# Mutations in a nanobody designed against a STAS domain-containing protein

An isoleucine on a β-strand of the target lay where two loops of the starting nanobody, CDR2 and CDR3, converged. The target was a STAS domain-containing protein from Gammaproteobacteria.

Target sequence: MSPSSNGLSGLGVSLIRVSDNQLAISGDMLFASATRLRSEGQKLIPGMADRISVDLSQVGRVGSVGISVLMCWLRMAQVLGKTLVFVNAPDDMLDVSRVSSLDTVIPFSS

Starting nanobody: QVQLQESGGGLVQPGGSLRLSCAASGFSISDYDMGWFRQAPGKEREFVAASDSTGHFLNYADSVKGRFTISTDNAKNTVYLQMNSLNSGDTAVYYCAALRSGSGTITKADNYDYWGQGTQVTVSS

This is the structural model for those sequences.
Amino acid sequence: MSPSSNGLSGLGVSLIRVSDNQLAISGDMLFASATRLRSEGQKLIPGMADRISVDLSQVGRVGSVGISVLMCWLRMAQVLGKTLVFVNAPDDMLDVSRVSSLDTVIPFSS
Amino acid sequence: QVQLQESGGGLVQPGGSLRLSCAASGFSISDYDMGWFRQAPGKEREFVAASDSTGHFLNYADSVKGRFTISTDNAKNTVYLQMNSLNSGDTAVYYCAALRSGSGTITKADNYDYWGQGTQVTVSS
């Protein structure tokens, strides 16, 4: 059995392509997982539809590094001419984004 | 050697319930997105439900939402499909499938790497 192709195996986090226009994240967005999560999204987003929603309903704990992952994906989507929205963010994630003054930059939606 | 083995199928009356099991060997389900698909005679295999590798993100076909529940037990390396309020449209062979986490789209059957042999579910009318 080959290793996981997405590099997230064993990190307790999952990046799921649900459809051509929907991604989901499950698990903790902390230092241990953030770099791999960032790079995995960078691999997926270019091949997806022009309008992408990222379902955050199953995100567990999140640090400021997790917010930086979302910013990275958002910047790349903008360069590619794509629209990226983040849906169902847990209250803890919204709180971290507010403390970081990013809640008005990142397009969170319920 | 990778294997997926479904069990729990059978004959059930409309409105009844069944619980399907899928025991995995040769890999850990914690590294895979696990899916259930079904195929009625003369039809293409269709998506039913999937669970991501963490067990926390669950996705369902519209036709089964609210009636079916997918779950996993990492200790038993087994995925389940609880099927409630069954109707004649649910009659099919049900297949368990595994997709290496992040390597494909969880709702597309042709993206899945490993498949079980299927278990028949028949809802008598």

All structures and outcomes here were predicted rather than measured, and real binding may differ. Residues are numbered sequentially along each chain, not by an antibody scheme, and belong to the nanobody unless assigned to the target.

In the starting CDR2, Asp52 and Thr54 hydrogen-bonded to target Ser14 and Ser26, respectively, while Phe57 lay against target Ile16, Val18, Ala24 and Gln58. From CDR3, Ile106 also reached target Ile16 and Val18. Each design was built on, and compared with, the best one so far, called the reference.

(1) The combination of Tyr32→Ile, Asp52→Glu, Thr105→Leu and Lys108→Tyr was computed to be strongly unfavorable. In the reference, Asp52 bonded to target Ser14, Thr105 touched target Ser19 and Lys108 formed a salt bridge with target Asp20, whereas Tyr32 had no consistent partner. The mutant could not be placed reliably on the target. Lengthening the acid or removing the positive charge may have contributed, but the effects were not separable.

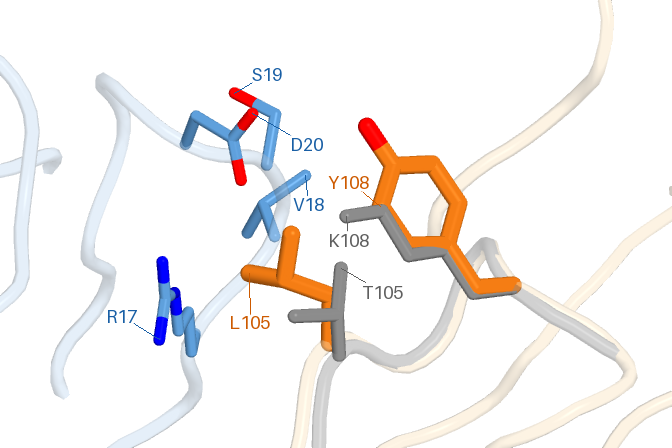
Thr105→Leu and Lys108→Tyr near target Arg17 to Asp20, with old side chains in gray, new ones in orange and target residues in blue. Only one of the repeated predictions is pictured each time, with dashes for its possible hydrogen bonds; the discussion ignores those that don't recur across predictions.

(2) Ile106→Leu was computed to be unfavorable. Ile106 had covered target Ile16 and Val18 while its backbone hydrogen-bonded to that of target Arg17. With leucine, no dependable complex emerged. The two side chains are similarly hydrophobic but branch at different carbons, which suggested that shape mattered here.

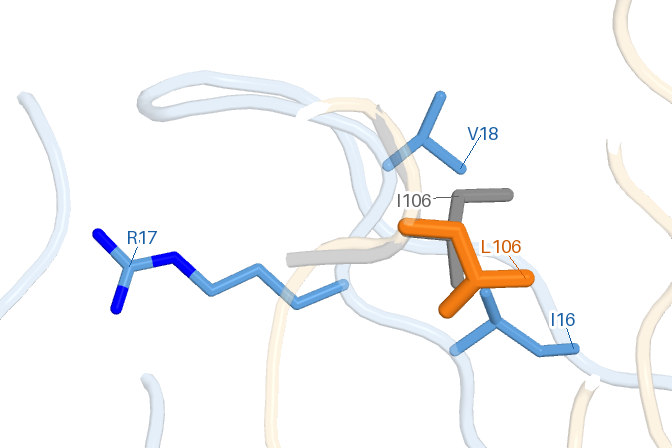
Ile106→Leu beside target Ile16, Arg17 and Val18.

(3) Together, Asp33→Ser, His56→Phe, Arg100→Gly and Ser103→Thr were computed to be favorable, and this design became the reference. Phe56 rested on target Ser26 and Gln58, which histidine had only grazed. Thr103 reached target Leu44 and Ser33 brushed target Ile16, both from previously unengaged positions, and Asp52 settled against target Ser14. Gly100 gave up the contact with target Ser4, Thr54 lost its hydrogen bond to target Ser26, and Thr105 left target Ser19. The added packing may have outweighed these losses, although no single mutation could be credited.

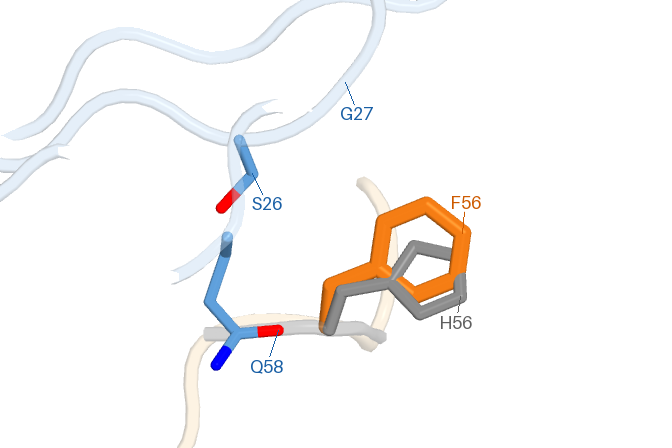
His56→Phe with target Ser26, Gly27 and Gln58.

(4) On this reference, Ile106→Leu was computed to be highly unfavorable. Isoleucine had retained its contact with target Ile16 and its backbone bond to target Arg17, but the leucine design again lacked a well-defined binding mode. The changes elsewhere had evidently not made this position more tolerant.

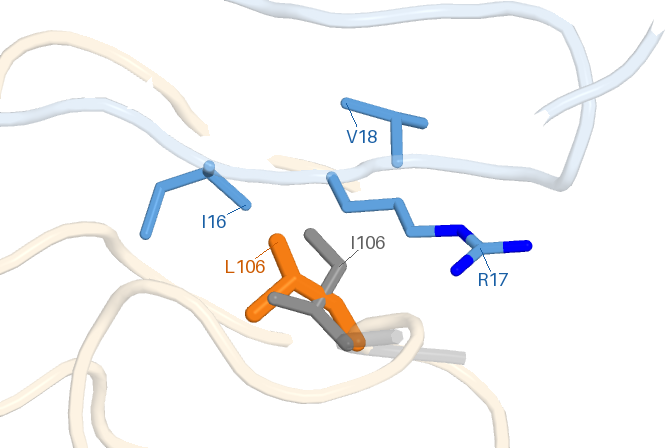
Ile106→Leu and the target strand from Ile16 to Val18.

(5) Thr54→Ser with Thr103→Ser was computed to be favorable, and both were carried forward. The nanobody shifted, moving residue 54 from target Val13, Ser14 and Ser26 to target Gln58. Residue 103 left target Leu44 to nestle against target Leu8, Leu15 and Glu40, hydrogen-bonding to the glutamate. Asn59 gained a bond to the backbone of target Val18, and Ser101 paired its backbone with target Leu8 and Ser9. In exchange, Asp31 and Asp52 released target Ser9 and Ser14, respectively. Because Ser103 had made no lasting contact in the starting design, its new role probably depended on the altered orientation.

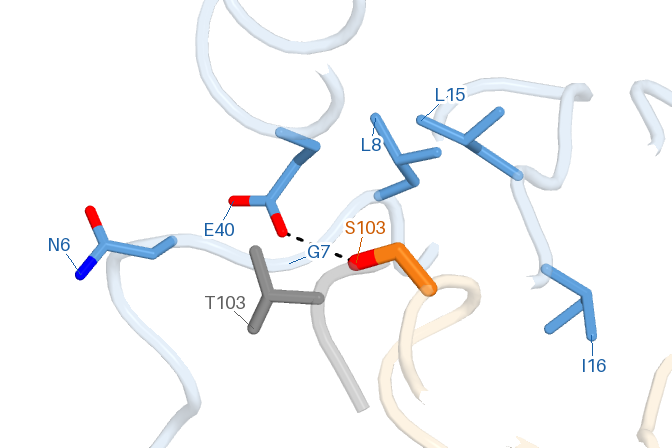
Thr103→Ser among target Leu8, Leu15, Ile16 and Glu40.

(6) The design carrying Gly102→Ser was computed to be strongly unfavorable. Gly102 had formed a main-chain hydrogen bond with target Leu15. Serine touched target Asn6 instead, and the neighboring bonds from Ser101 to target Leu8 and Ser9 disappeared. Glycine permits backbone angles that are costly for other residues, and the loop may have needed that freedom to lie along the target.

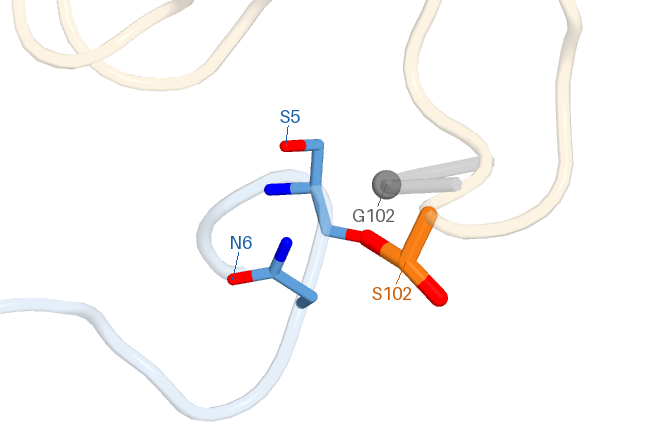
Gly102→Ser with target Ser5 and Asn6.

(7) Ser103→Gln was computed to be very unfavorable. The small serine had fitted against target Leu8 and Leu15 while bonding to target Glu40, and its replacement left the complex uncertain. Glutamine can also donate hydrogen bonds, so its greater length was the likelier difficulty.

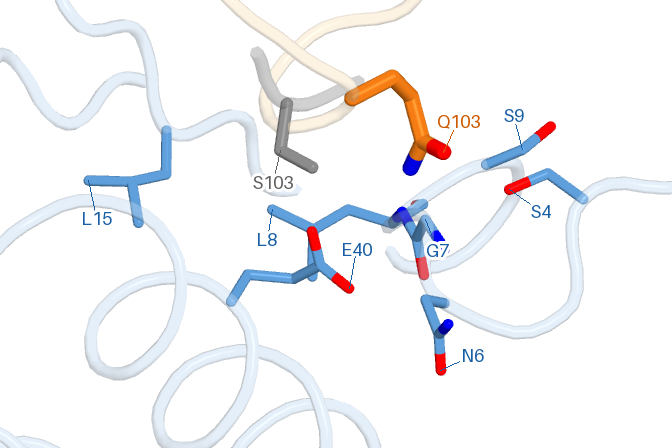
Ser103→Gln near target Leu8, Ser9, Leu15 and Glu40.

(8) Paired, Ile106→Val and Thr107→Ile were computed to be highly unfavorable. Ile106 had lain across target Ile16 and Val18, whereas Thr107 only skimmed the latter. No reliable arrangement was found for the mutant. Valine keeps the β-branch but is a carbon shorter and may have covered the hydrophobic patch less well, though an effect of Ile107 could not be excluded.

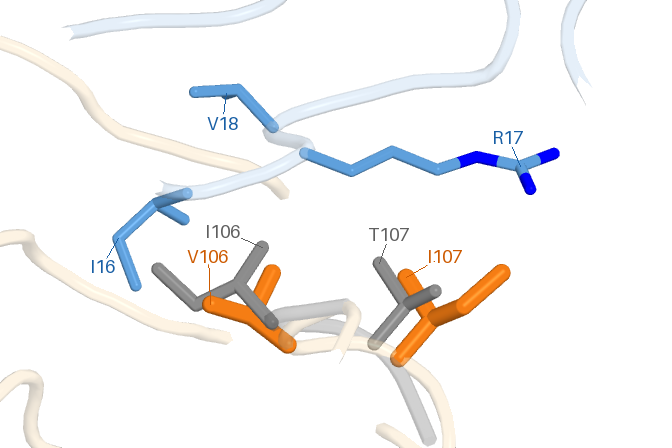
Ile106→Val and Thr107→Ile beside target Ile16, Arg17 and Val18.

(9) The single mutation Ser54→Ile was computed to be unfavorable. The nanobody moved, and Ile54 occupied the site on target Val13, Ser14 and Ser26 that threonine had used. The earlier hydrogen bonds of Asp31 and Asp52 returned, while Phe56 lost target Gln58, Asn59 lost target Val18 and Ser101 lost target Leu8. This partial reversal of design 5 suggested that a β-branched residue at position 54 steered the nanobody toward its earlier orientation.

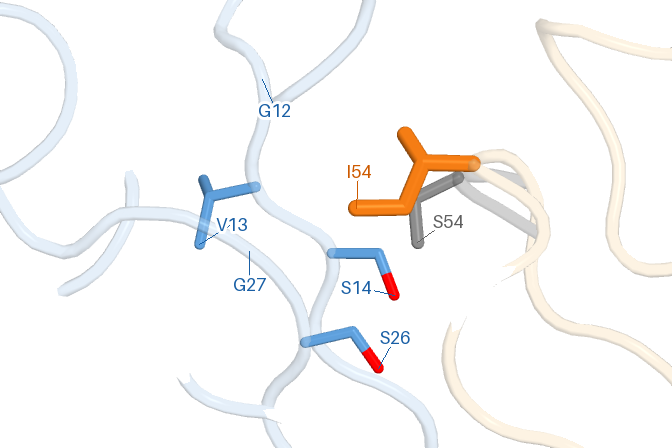
Ser54→Ile with target Val13, Ser14 and Ser26.

(10) Asp52→Asn was computed to be strongly unfavorable. In the reference, Asp52 hydrogen-bonded to target Ser26; with asparagine, the nanobody's position was unresolved. The amide is nearly the same size but is uncharged and a weaker acceptor, so the carboxylate itself may have mattered, either for this bond or for the shape of CDR2.

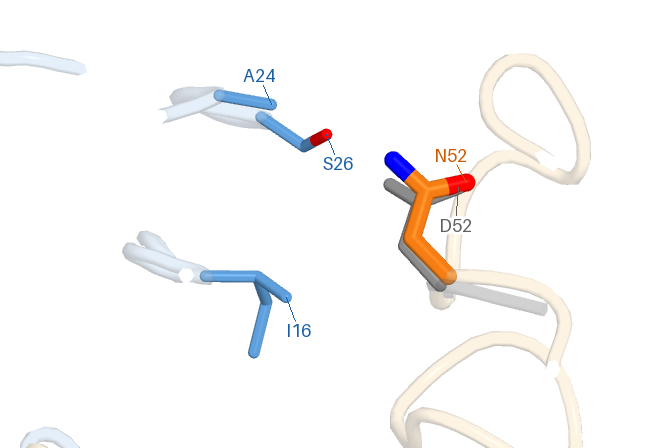
Asp52→Asn near target Ile16, Ala24 and Ser26.

(11) Introducing Ser54→Asn and Gly104→Pro was computed to be very unfavorable. Ser54 had touched target Gln58, and Gly104 had made backbone hydrogen bonds with target Leu15 and Arg17. The prediction offered no trustworthy interface. Proline lacks the amide hydrogen used in such pairing and was a plausible cause, but Asn54 was never examined alone.

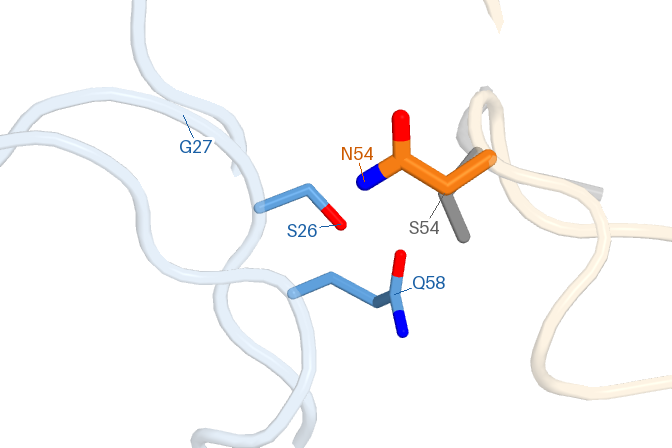
Ser54→Asn beside target Ser26, Gly27 and Gln58.

(12) The effect of Asn59→Ile was computed to be highly unfavorable. Asn59 had hydrogen-bonded to the backbone of target Val18, which a hydrocarbon side chain cannot do. The mutant had no clear docking position, consistent with the loss of a useful polar anchor.

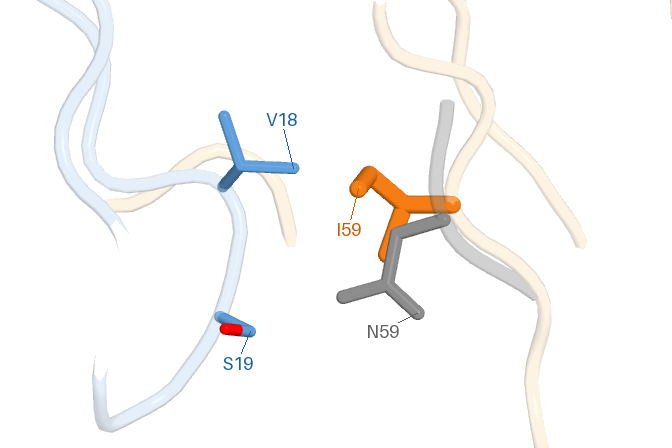
Asn59→Ile with target Val18 and Ser19.

(13) A design combining Asp52→Asn, Asn59→Met, Gly104→Arg and Thr105→Asp was computed to be strongly unfavorable. It altered the residues that bonded to target Ser26 and to the backbone of target Leu15, Arg17 and Val18, as well as the threonine resting on target Arg17. Its own contacts could not be established. Asn52 had been very damaging alone, so little could be concluded about the other mutations.

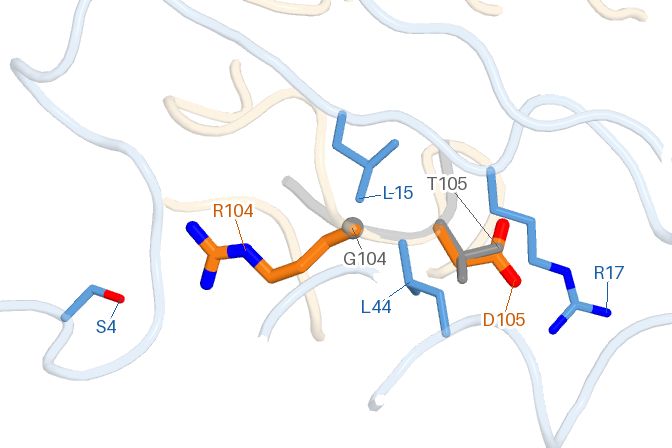
Gly104→Arg and Thr105→Asp near target Leu15, Arg17 and Leu44.

(14) Ser54→Asp was computed to be very unfavorable. Serine had sat against target Gln58, and aspartate yielded no convincing complex. A partly buried charge may have been costly, although the designs with threonine, isoleucine and asparagine were also consistent with a simple preference for a small residue.

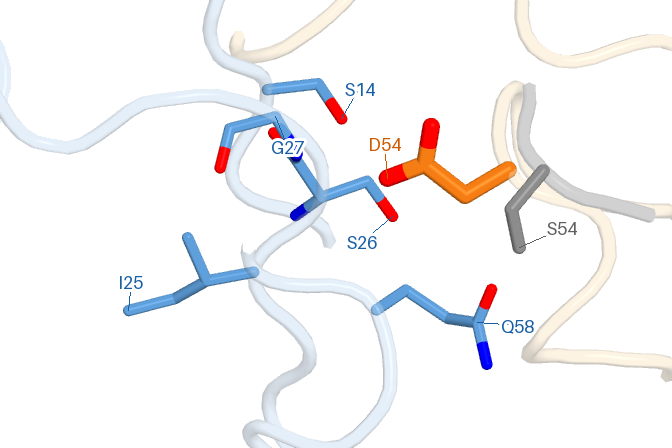
Ser54→Asp among target Ser14, Ser26 and Gln58.

(15) Ser101→Arg was computed to be favorable and entered the reference. Arginine kept the backbone hydrogen bonds that serine had made with target Leu8 and Ser9, and nearby Leu99 came to rest on target Ile16. The arginine side chain gained no evident partner, so its contacts did not explain the result; the benefit may have been indirect.

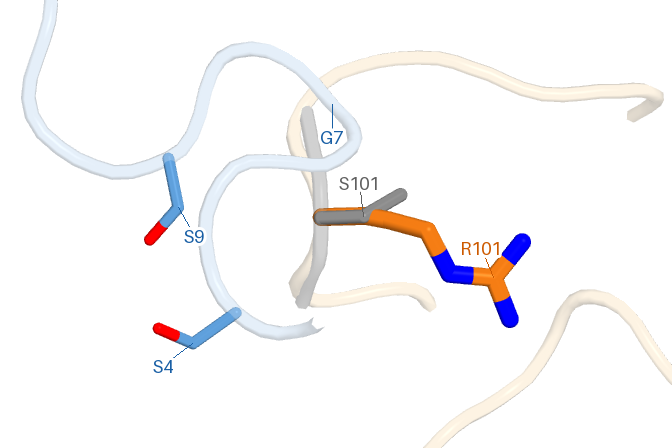
Ser101→Arg with target Ser4, Gly7 and Ser9.

(16) Ile106→Leu together with Thr107→Ser was computed to be unfavorable. Leu106 preserved both the packing against target Ile16 and Val18 and the backbone bond to target Arg17. Ser107 lost threonine's glancing contact with target Val18, a small difference that did not clearly account for the outcome.

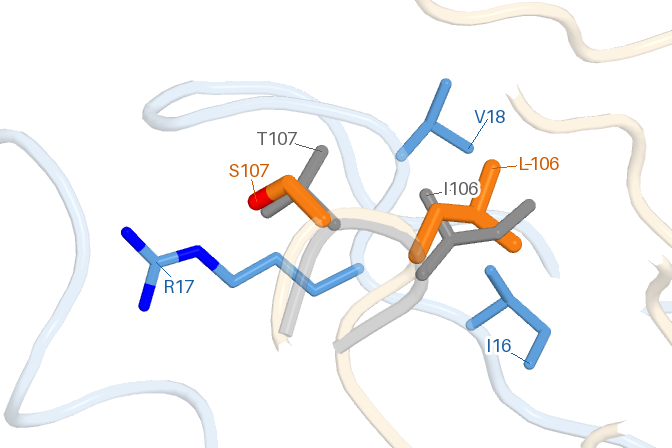
Ile106→Leu and Thr107→Ser beside target Ile16, Arg17 and Val18.

(17) As a group, Leu99→Ile, Gly100→Gln, Ser103→Arg and Gly104→Glu were computed to be highly unfavorable. Leu99 had contacted target Ile16, Gly100 had brushed target Ser9, Ser103 had bonded to target Glu40, and Gly104 had paired with the target strand. The new design could not be positioned with confidence. Long side chains probably crowded this closely fitted loop, despite the potential attraction between Arg103 and target Glu40, but no mutation was isolated.

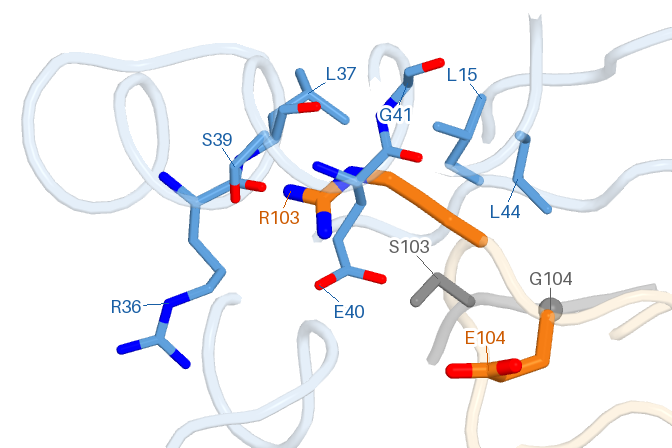
Ser103→Arg and Gly104→Glu near target Leu15, Glu40 and Leu44.

(18) Made alone on the Arg101 reference, Ile106→Leu was computed to be unfavorable. Leucine reproduced isoleucine's contacts with target Ile16, Arg17 and Val18, but Leu99 no longer lay against target Ile16. Ser107 was therefore not needed for a setback like that of design 16. Leucine had fared worse on every reference tried, pointing to a subtle mismatch in shape.

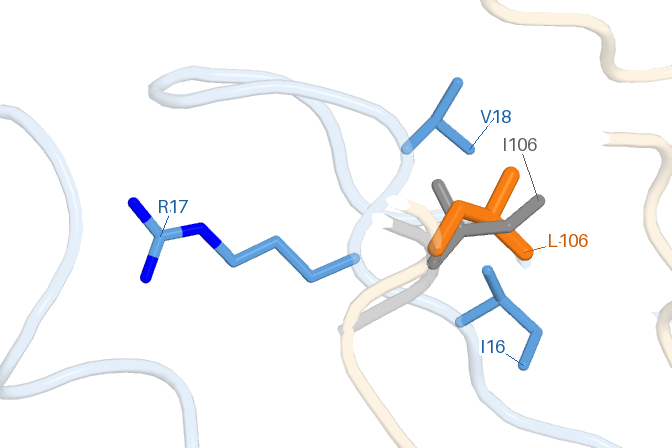
Ile106→Leu with target Ile16, Arg17 and Val18.

(19) Gly104→Phe was computed to be strongly unfavorable. Glycine had paired with the backbone of target Leu15 and Arg17, and phenylalanine left no credible binding geometry. Like the designs containing proline, arginine or glutamate here, but without accompanying mutations, this suggested that the pairing needed glycine's small size or flexibility.

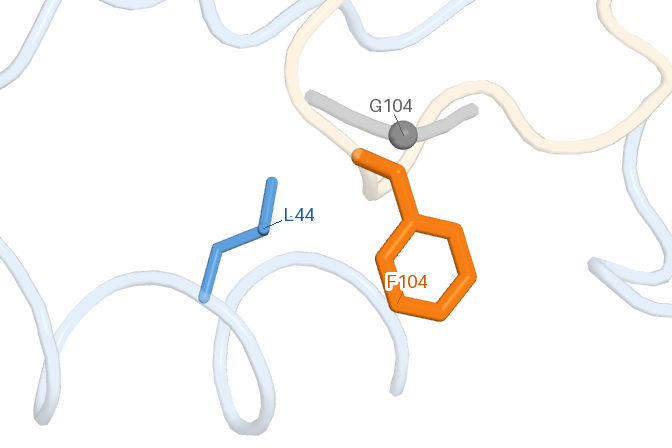
Gly104→Phe and target Leu44.

The best design overall was design 15, which differed from the start by Asp33→Ser, Thr54→Ser, His56→Phe, Arg100→Gly and Ser101→Arg. It was computed to be far more favorable than the starting nanobody, and its interface was predicted with confidence.

Final nanobody: QVQLQESGGGLVQPGGSLRLSCAASGFSISDYSMGWFRQAPGKEREFVAASDSSGFFLNYADSVKGRFTISTDNAKNTVYLQMNSLNSGDTAVYYCAALGRGSGTITKADNYDYWGQGTQVTVSS

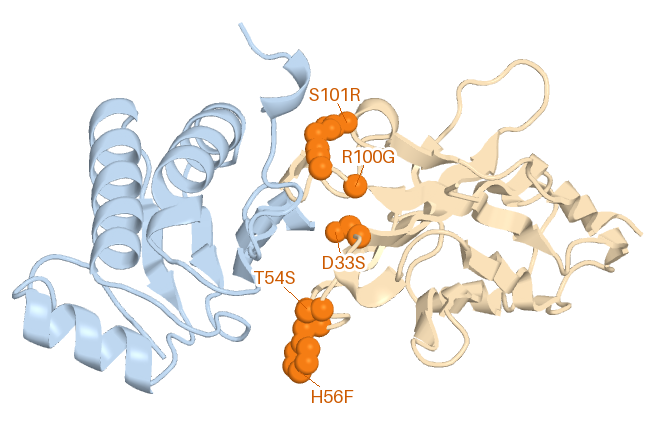
The final complex, with the target in pale blue, the nanobody in pale orange and side chains that differ from the start as orange spheres.

For this target, the predictions favored a CDR3 whose backbone, at positions 101, 102, 104 and 106, paired with target Leu8, Ser9, Leu15 and Arg17. That arrangement fared best with glycine at 102 and 104, a small hydroxyl residue at 103 facing target Glu40, and arginine rather than serine at 101. The hydrophobic patch around target Ile16 and Val18 was covered by Phe57, Leu99 and Ile106, with isoleucine consistently preferred to leucine at 106.

In CDR2, the predictions favored aspartate at 52 for target Ser26, serine at 54 alongside Phe56 at target Gln58, and asparagine at 59 for the backbone of target Val18. They disfavored added bulk at 102 to 104, β-branching or negative charge at 54, an amide in place of the acid at 52, and a hydrophobic residue at 59. Lys108 ended near the like-charged target Arg17, and whether relieving that repulsion would improve predicted binding remained untested.